# Substitutions in a nanobody designed against MraZ

The target is the transcriptional regulator MraZ from Betaproteobacteria.

Target sequence: MIGGVSILSLDSKGRLAIPAKHRETLLSAFGHKLVVTLESQDHLLLYPEPNWRPVEARLLALPTGNPTLKRYQRLVLGHAETLEMDSAGRVLLPARLRELTALDKDVALVGMGNRFELWNAEEWDSQTADALAIDQADLAQHLGDFTL

Starting nanobody, numbered sequentially along the chain: QVQLQESGGGLVQAGGSLRLSCAASGHTILIRAMGWFRQAPGKEREFVGAIKWSSGTTSYADSVKDRFTISRDNAKNTVYLEMNNLKPEDTAVYYCAASLKVGRLYSGPDEYHYWGQGTQVTVSS

In silico complex, binder last:
Amino acid sequence: MIGGVSILSLDSKGRLAIPAKHRETLLSAFGHKLVVTLESQDHLLLYPEPNWRPVEARLLALPTGNPTLKRYQRLVLGHAETLEMDSAGRVLLPARLRELTALDKDVALVGMGNRFELWNAEEWDSQTADALAIDQADLAQHLGDFTL
Amino acid sequence: QVQLQESGGGLVQAGGSLRLSCAASGHTILIRAMGWFRQAPGKEREFVGAIKWSSGTTSYADSVKDRFTISRDNAKNTVYLEMNNLKPEDTAVYYCAASLKVGRLYSGPDEYHYWGQGTQVTVSS
């Protein structure tokens, strides 16, 4: 299970050093390949390659006659790129994907179970502030019976 | 480059309502926030409110809070300013602006990179 938040810096070439705790999990369970893409301007998605394959299959199965779904498919599949960790545990993020999500120097690597999200760190702070401000009554209405 | 076009301005009686639109075109994928500003004759440009492009989170100046609402139509790359319970002091040229900066919603005009030409709103007694 991929979890936790790490605040990191990209190097001048746009490489992300995967934290040691995640490198051990990735290499032992998933291998050295990751797939990067996006579904919005807010953050990149970064999957261990084995976790990407079922997602890719579901994306390919979307109804091709629906133009909204085709645009979504084009966004997510069209930008998907396989990355390999180097011997220092770094991956090179594609320049276009960094531009689209405003990744520059400081980034937040966020574990989301089967994948990471990679955010501009200032944007992540803004998202965290928004989440902490959620109206508790409104949240309870959406959660139903769920509790931590 | 980003182009912004406001519309919907006009003359309205005090207590009335008006809805402004701002359509964005060009390289809109880089926009992070949209803001509304206004400028009355002889005064400096004043922040009205802003909306985060992706999340829809809004922020408003105190003078318009509870009367004005900003929203976005994602399909049309358009933001709206819905103005209710208008007062004569709301009379101004209203400008739409776009920011490329990440993070919080900014109220300073220096934080906005693209501007519309403005639309006149006149509130009569």

All structures and binding effects described here come from computation rather than measurement.

## CDR3 beside target N120

The first candidate substitutes V to Q at position 102 of the nanobody, where the CDR3 valine rests against target N120. Predicted binding is greatly reduced relative to the starting design, which remains the running best. The model finds no reliable placement for the variant, so its contacts are unknown. Glutamine is longer and more polar than valine, and may fit poorly in a space suited to a compact hydrocarbon.

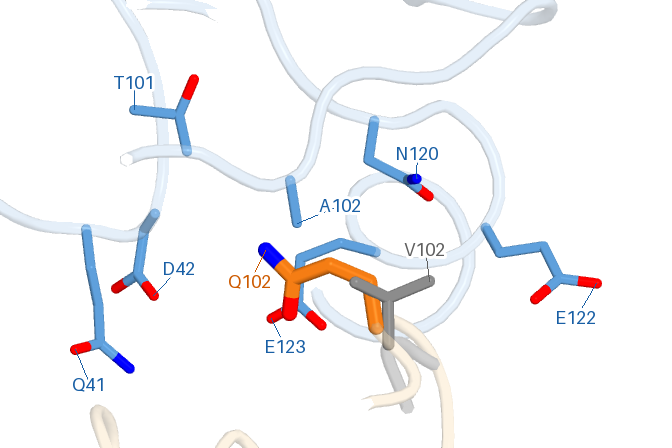
V to Q at position 102 near target Q41, D42, N120 and E123, with the old side chain gray, the new one orange and target residues blue. These views use one predicted model apiece and draw its polar contacts as dashes; the description keeps to bonds found in a majority of the models.

The same valine, with its contact to target N120, is next changed from V to Y at position 102. This is predicted to impair binding severely, and the valine is retained. Again no dependable complex emerges. Tyrosine and glutamine differ in chemistry but both reach farther than valine, which suggests that room is limited here.

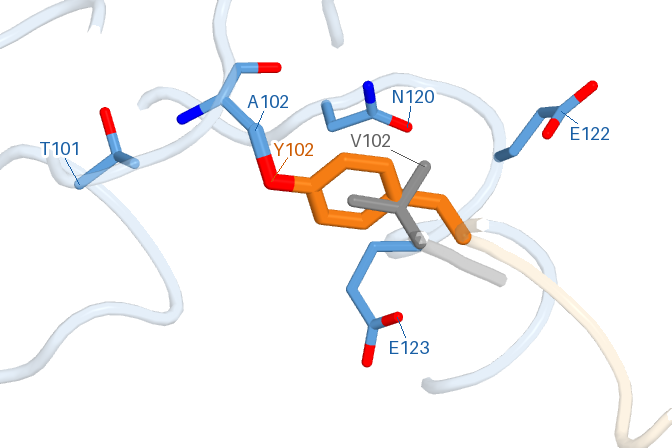
V to Y at position 102, with target T101, A102, N120, E122 and E123.

## The three loops along target Q41, D42 and the E123 helix

One candidate pairs I to H at position 31 in CDR1 with G to A at position 103 in CDR3. Both original residues form backbone hydrogen bonds, I31 to target Q41 and G103 to target E123. Predicted affinity decreases sharply, and neither substitution is kept. The binding mode is uncertain. Glycine permits backbone angles and close approaches that even alanine can hinder, but the histidine could equally be responsible.

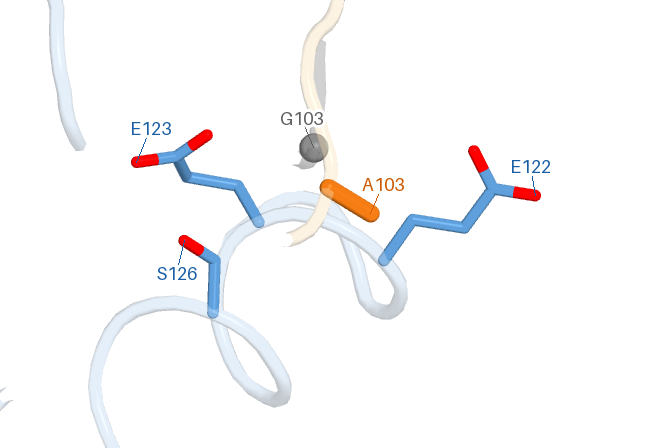
G to A at position 103, with target E122, E123 and S126.

In CDR2, S to V at position 54 is combined with T to R at position 57. The serine hydrogen-bonds to target D42, while the threonine both bonds to and lies against target D130. The pair is expected to reduce affinity greatly and is discarded. The model cannot place this variant with confidence. Valine lacks the hydroxyl that suits D42, and arginine may be too long for its site despite a charge complementary to D130; the two effects cannot be separated.

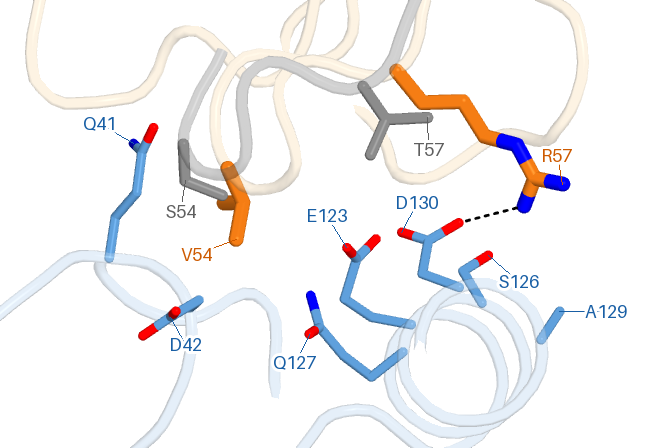
S to V at position 54 and T to R at position 57, with target residues including D42 and D130.

The next candidate carries I to V at position 31 and R to H at position 104. I31 bonds to target Q41 through its backbone, and R104 in CDR3 only grazes target S126. Predicted binding is essentially unchanged, so the starting design stays the running best. V31 preserves the bond to Q41, and H104 settles against S126 without evident benefit. A backbone interaction can plausibly survive the exchange of one branched hydrophobic side chain for another.

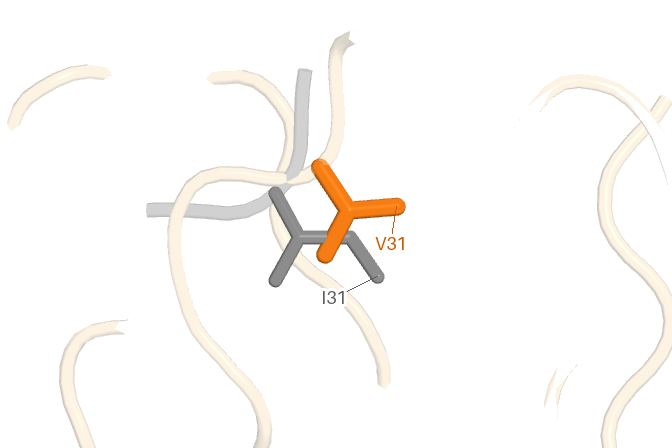
I to V at position 31, with no target residue near enough to be drawn.

## CDR1 at the backbone of target Q41 and L100

R to A at position 32 is tested together with S to I at position 55. R32 in CDR1 hydrogen-bonds to the backbone of target Q41 and L100 and also lies against Q41, whereas S55 in CDR2 makes only marginal contact with target D130. Predicted binding is much weaker, and both substitutions are dropped. No reliable complex is obtained. Loss of the arginine's bonds is a plausible cause, although the isoleucine may contribute.

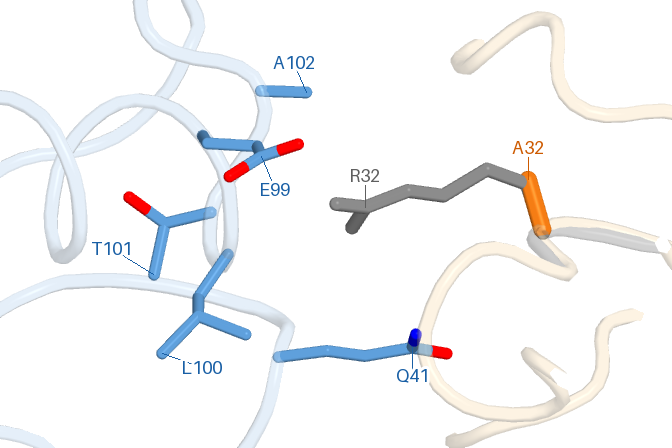
R to A at position 32, overlaid on the earlier design's pose, with target Q41, E99, L100, T101 and A102.

A single substitution, R to N at position 32, replaces that same link between target Q41 and L100. It is predicted to impair binding strongly, so the arginine stays. The variant's position on the target is unresolved. Asparagine can donate hydrogen bonds, but it is probably too short to reach both backbone sites.

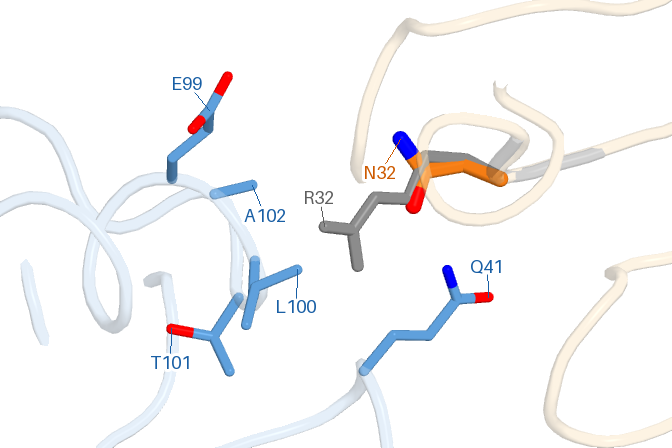
R to N at position 32, overlaid on the earlier design's pose, with target Q41, E99, L100, T101 and A102.

Another candidate joins I to V at position 31 with R to K at position 32, altering two neighbours that both bond to target Q41, the arginine also reaching L100. Predicted affinity decreases, though less steeply than with asparagine, and the running best is unchanged. Its contacts cannot be assigned with confidence. Since V31 is tolerated in an earlier pair, lysine is the likelier cause. It retains the charge and much of the length, but lacks the flat guanidinium group that lets arginine donate bonds to separate carbonyls.

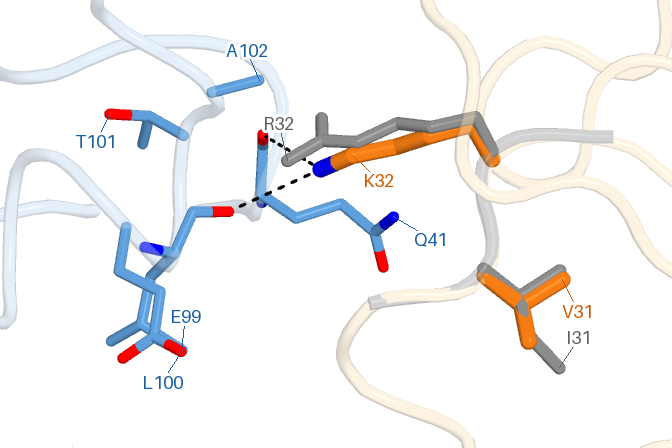
R to K at position 32 and I to V at position 31, with target Q41, E99, L100, T101 and A102.

## The loops facing target A102, Q41 and E123

Returning to the CDR3 valine that rests on target N120, the next substitution is V to P at position 102. Predicted binding is improved, and this candidate becomes the running best. The proline contacts target A102 as well as N120, and in CDR1 the nanobody's L30 gains a contact with target L100. Like valine, proline is compact and nonpolar, so it probably fits where glutamine and tyrosine do not. Its ring may also hold the loop in a favorable shape.

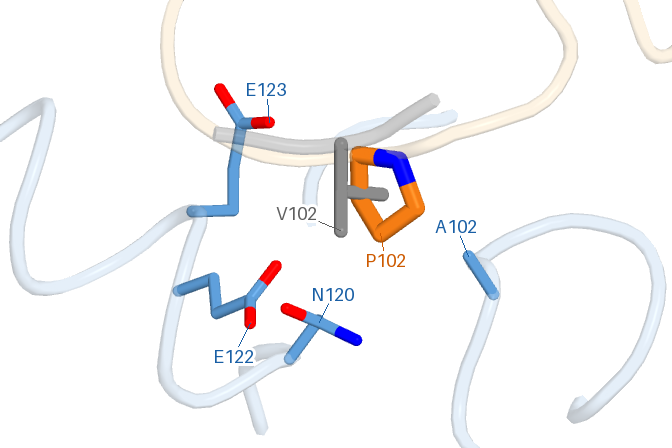
V to P at position 102, with target A102, N120, E122 and E123.

On this background comes R to P at position 32. Here the arginine bonds to the backbone of target Q41 and L100 and lies against Q41, T101 and A102. A large loss of affinity is predicted, and the substitution is rejected. The model offers no trustworthy arrangement of the two proteins. Proline cannot donate hydrogen bonds, and it may also distort the CDR1 backbone next to I31.

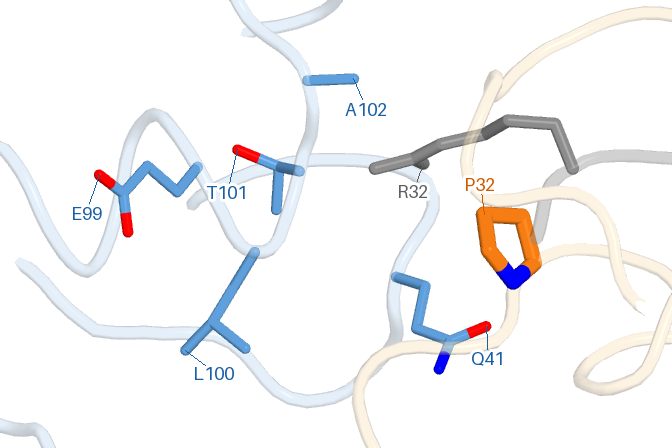
R to P at position 32, with target Q41, E99, L100, T101 and A102.

S to N at position 54 is then paired with G to H at position 103. In the running best, S54 touches target Q41 and bonds to D42, while the G103 backbone bonds to target E123. Together they are expected to reduce affinity substantially, and neither is adopted. The bound geometry is uncertain. Both substitutions add bulk where a small residue sits close to the target, so crowding at either site could explain the result.

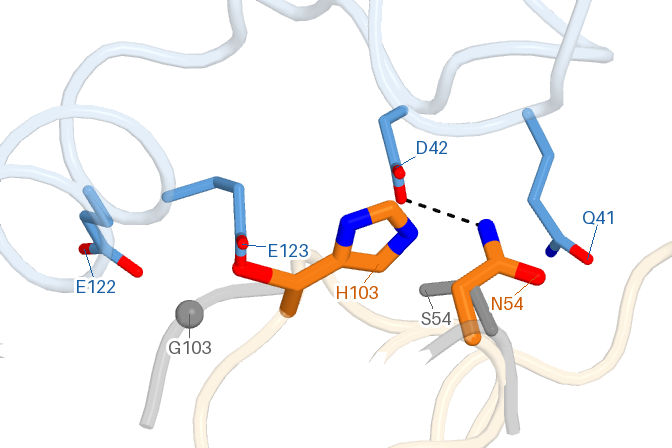
S to N at position 54 and G to H at position 103, with target Q41, D42, E122 and E123.

With R to L at position 32, a hydrophobic side chain replaces the arginine that bonds to target Q41 and L100 and touches T101 and A102. Predicted binding is greatly reduced, leaving the running best as it is. No confident placement is found. Leucine offers packing surface but no side-chain donors, and the series at this position suggests that both the reach and the bonding pattern of arginine matter.

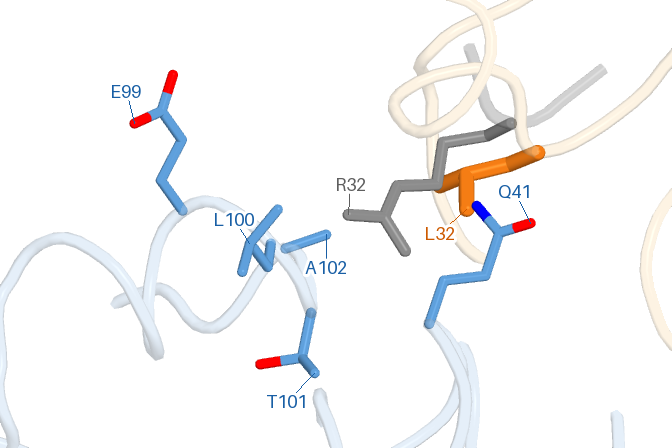
R to L at position 32, with target Q41, E99, L100, T101 and A102.

## CDR2 and its neighbours at target E123 and D42

The next candidate combines I to A at position 31 with K to L at position 52. I31 supplies a backbone bond to target Q41, and K52 in CDR2 forms a salt bridge with target E123 and a hydrogen bond with S126. Predicted affinity falls steeply, so the pair is set aside. The resulting complex is too uncertain to interpret. Leucine can make neither of the lysine's polar interactions, although alanine might also leave CDR1 less well supported.

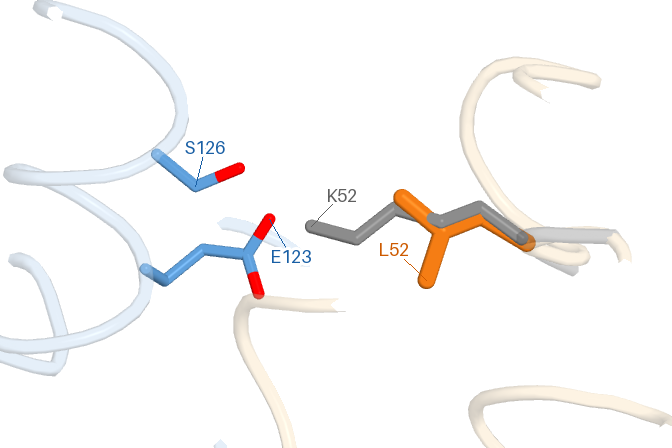
K to L at position 52, overlaid on the earlier design's pose, with target E123 and S126.

K to D at position 52 accompanies W to Y at position 53. The lysine engages target E123 and S126, while the tryptophan only brushes target Q41. These substitutions are predicted to impair binding severely and are not carried forward. No well-defined binding mode remains. Aspartate would put a negative charge opposite E123, making repulsion a reasonable explanation, but an effect of the tyrosine cannot be excluded.

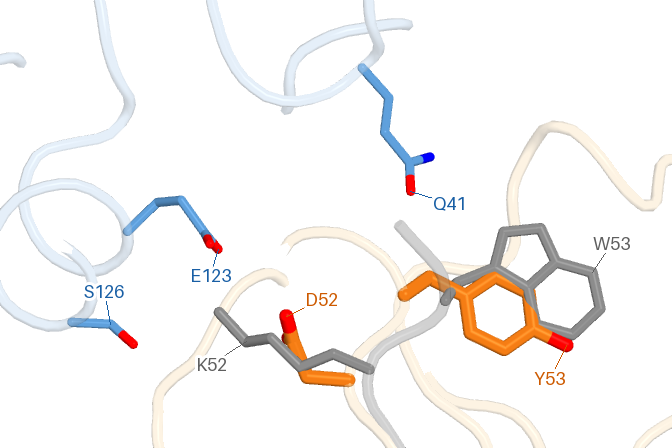
K to D at position 52 and W to Y at position 53, overlaid on the earlier design's pose, with target Q41, E123 and S126.

A further pair is S to Y at position 54 and P to E at position 102. S54 contacts target Q41 and D42, and P102 rests on target A102 and N120. Predicted binding is again far weaker, and the running best stands. The model does not settle on a placement. Tyrosine may crowd the serine's site, while glutamate brings a longer, negative side chain near an already acidic surface; either could be enough.

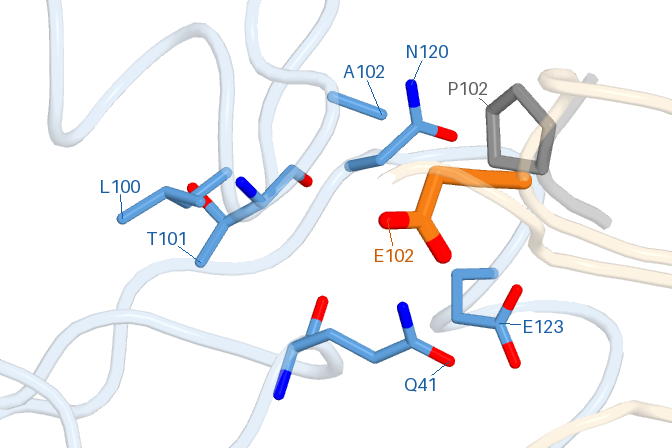
P to E at position 102, overlaid on the earlier design's pose, with target residues including A102, N120 and E123.

## The flanks near target R96, D130 and E122

L to Y at position 30 is made alongside S to T at position 107. L30 in CDR1 lies against target E99 and L100, whereas S107 in CDR3 has no persistent target contact. The pair is expected to enhance affinity, and both substitutions enter the running best. Y30 keeps the contact with E99 and adds a hydrogen bond to target R96, while T107 remains without a stable partner. A ring tipped with a hydroxyl plausibly suits this charged stretch of helix, though the tyrosine is not tested alone.

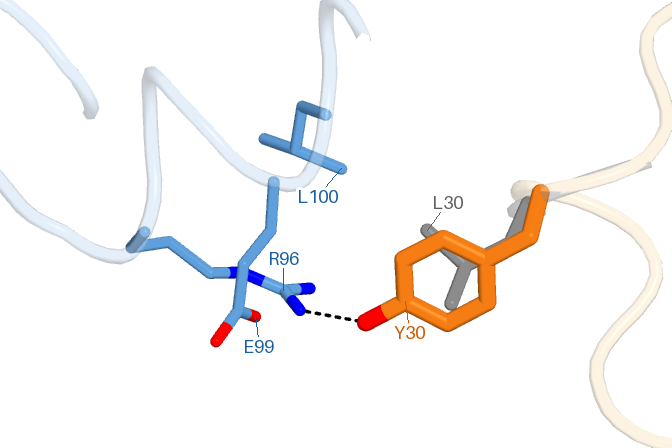
L to Y at position 30, with target R96, E99 and L100.

In CDR2, S to T at position 55 is combined with T to V at position 57. In the running best, S55 has no lasting contact and T57 only skims target D130. Predicted affinity increases, making this the new running best. V57 now sits against D130, and T55 lightly touches target Q127. Small branched side chains may fit this helix surface more snugly than the long arginine tried earlier at position 57, but neither substitution can be credited separately.

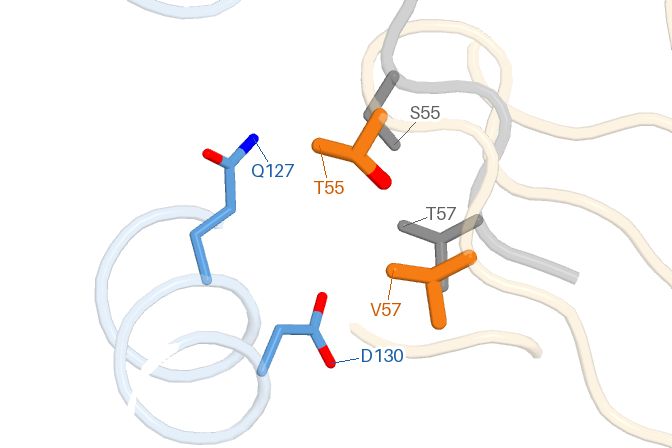
T to V at position 57 and S to T at position 55, with target Q127 and D130.

In CDR3, Y to R at position 106 is paired with D to E at position 110. Y106 has slight contact with target E122, and D110 has no consistent partner. Predicted binding is about the same, and the running best is retained. R106 forms a salt bridge with E122, while E110 still makes no stable contact. The contacts do not explain the lack of gain, although an exposed salt bridge often does little more than replace interactions with water.

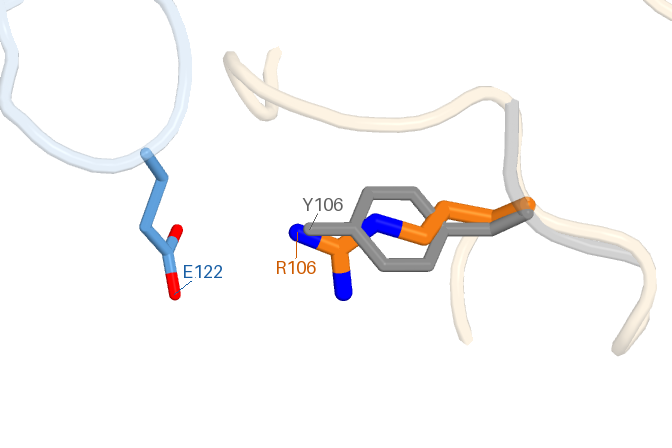
Y to R at position 106, with target E122.

## The resulting design

The best design overall carries L to Y at position 30, S to T at position 55, T to V at position 57, V to P at position 102 and S to T at position 107. Its predicted binding is greatly improved over the start, with moderate confidence in the modelled interface.

Final sequence: QVQLQESGGGLVQAGGSLRLSCAASGHTIYIRAMGWFRQAPGKEREFVGAIKWSTGVTSYADSVKDRFTISRDNAKNTVYLEMNNLKPEDTAVYYCAASLKPGRLYTGPDEYHYWGQGTQVTVSS

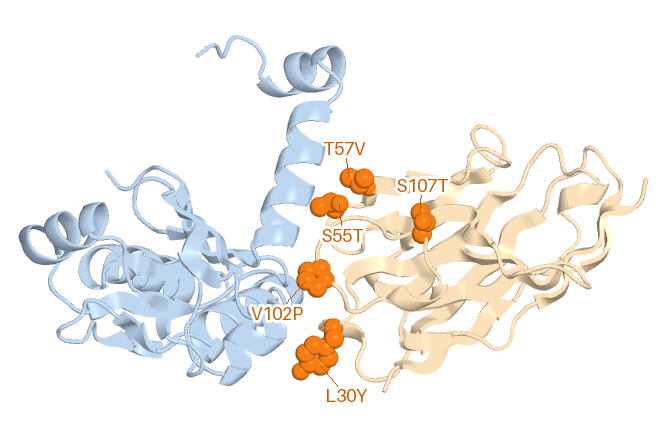
The whole final complex, with the target pale blue, the nanobody pale orange and side chains that differ from the start as orange spheres.

## What the predictions favor against MraZ

In CDR1, the predictions favor arginine at position 32, bonding to the backbone of target Q41 and L100. Nanobody I29 and I31 add backbone bonds to Q41, and valine appears acceptable at position 31. Tyrosine at position 30 hydrogen-bonds to both target R96 and E99 in the final model.

In CDR2, they favor lysine at position 52 opposite target E123 and S126, serine at position 54 beside Q41 and D42, and the combination of T55 and V57 along Q127 and D130. In CDR3, they favor a compact nonpolar residue at position 102, preferably proline, against target A102 and N120, followed by glycine at position 103 with its backbone bond to E123.

The clearest things to avoid are replacing the nanobody's R32 and placing long or bulky side chains at position 102. Removing the positive charge at position 52 and enlarging positions 54 or 103 are also disfavored, though that evidence comes only from paired substitutions. Extra contacts from positions 104 and 106 bring no clear predicted benefit in the pairs tested.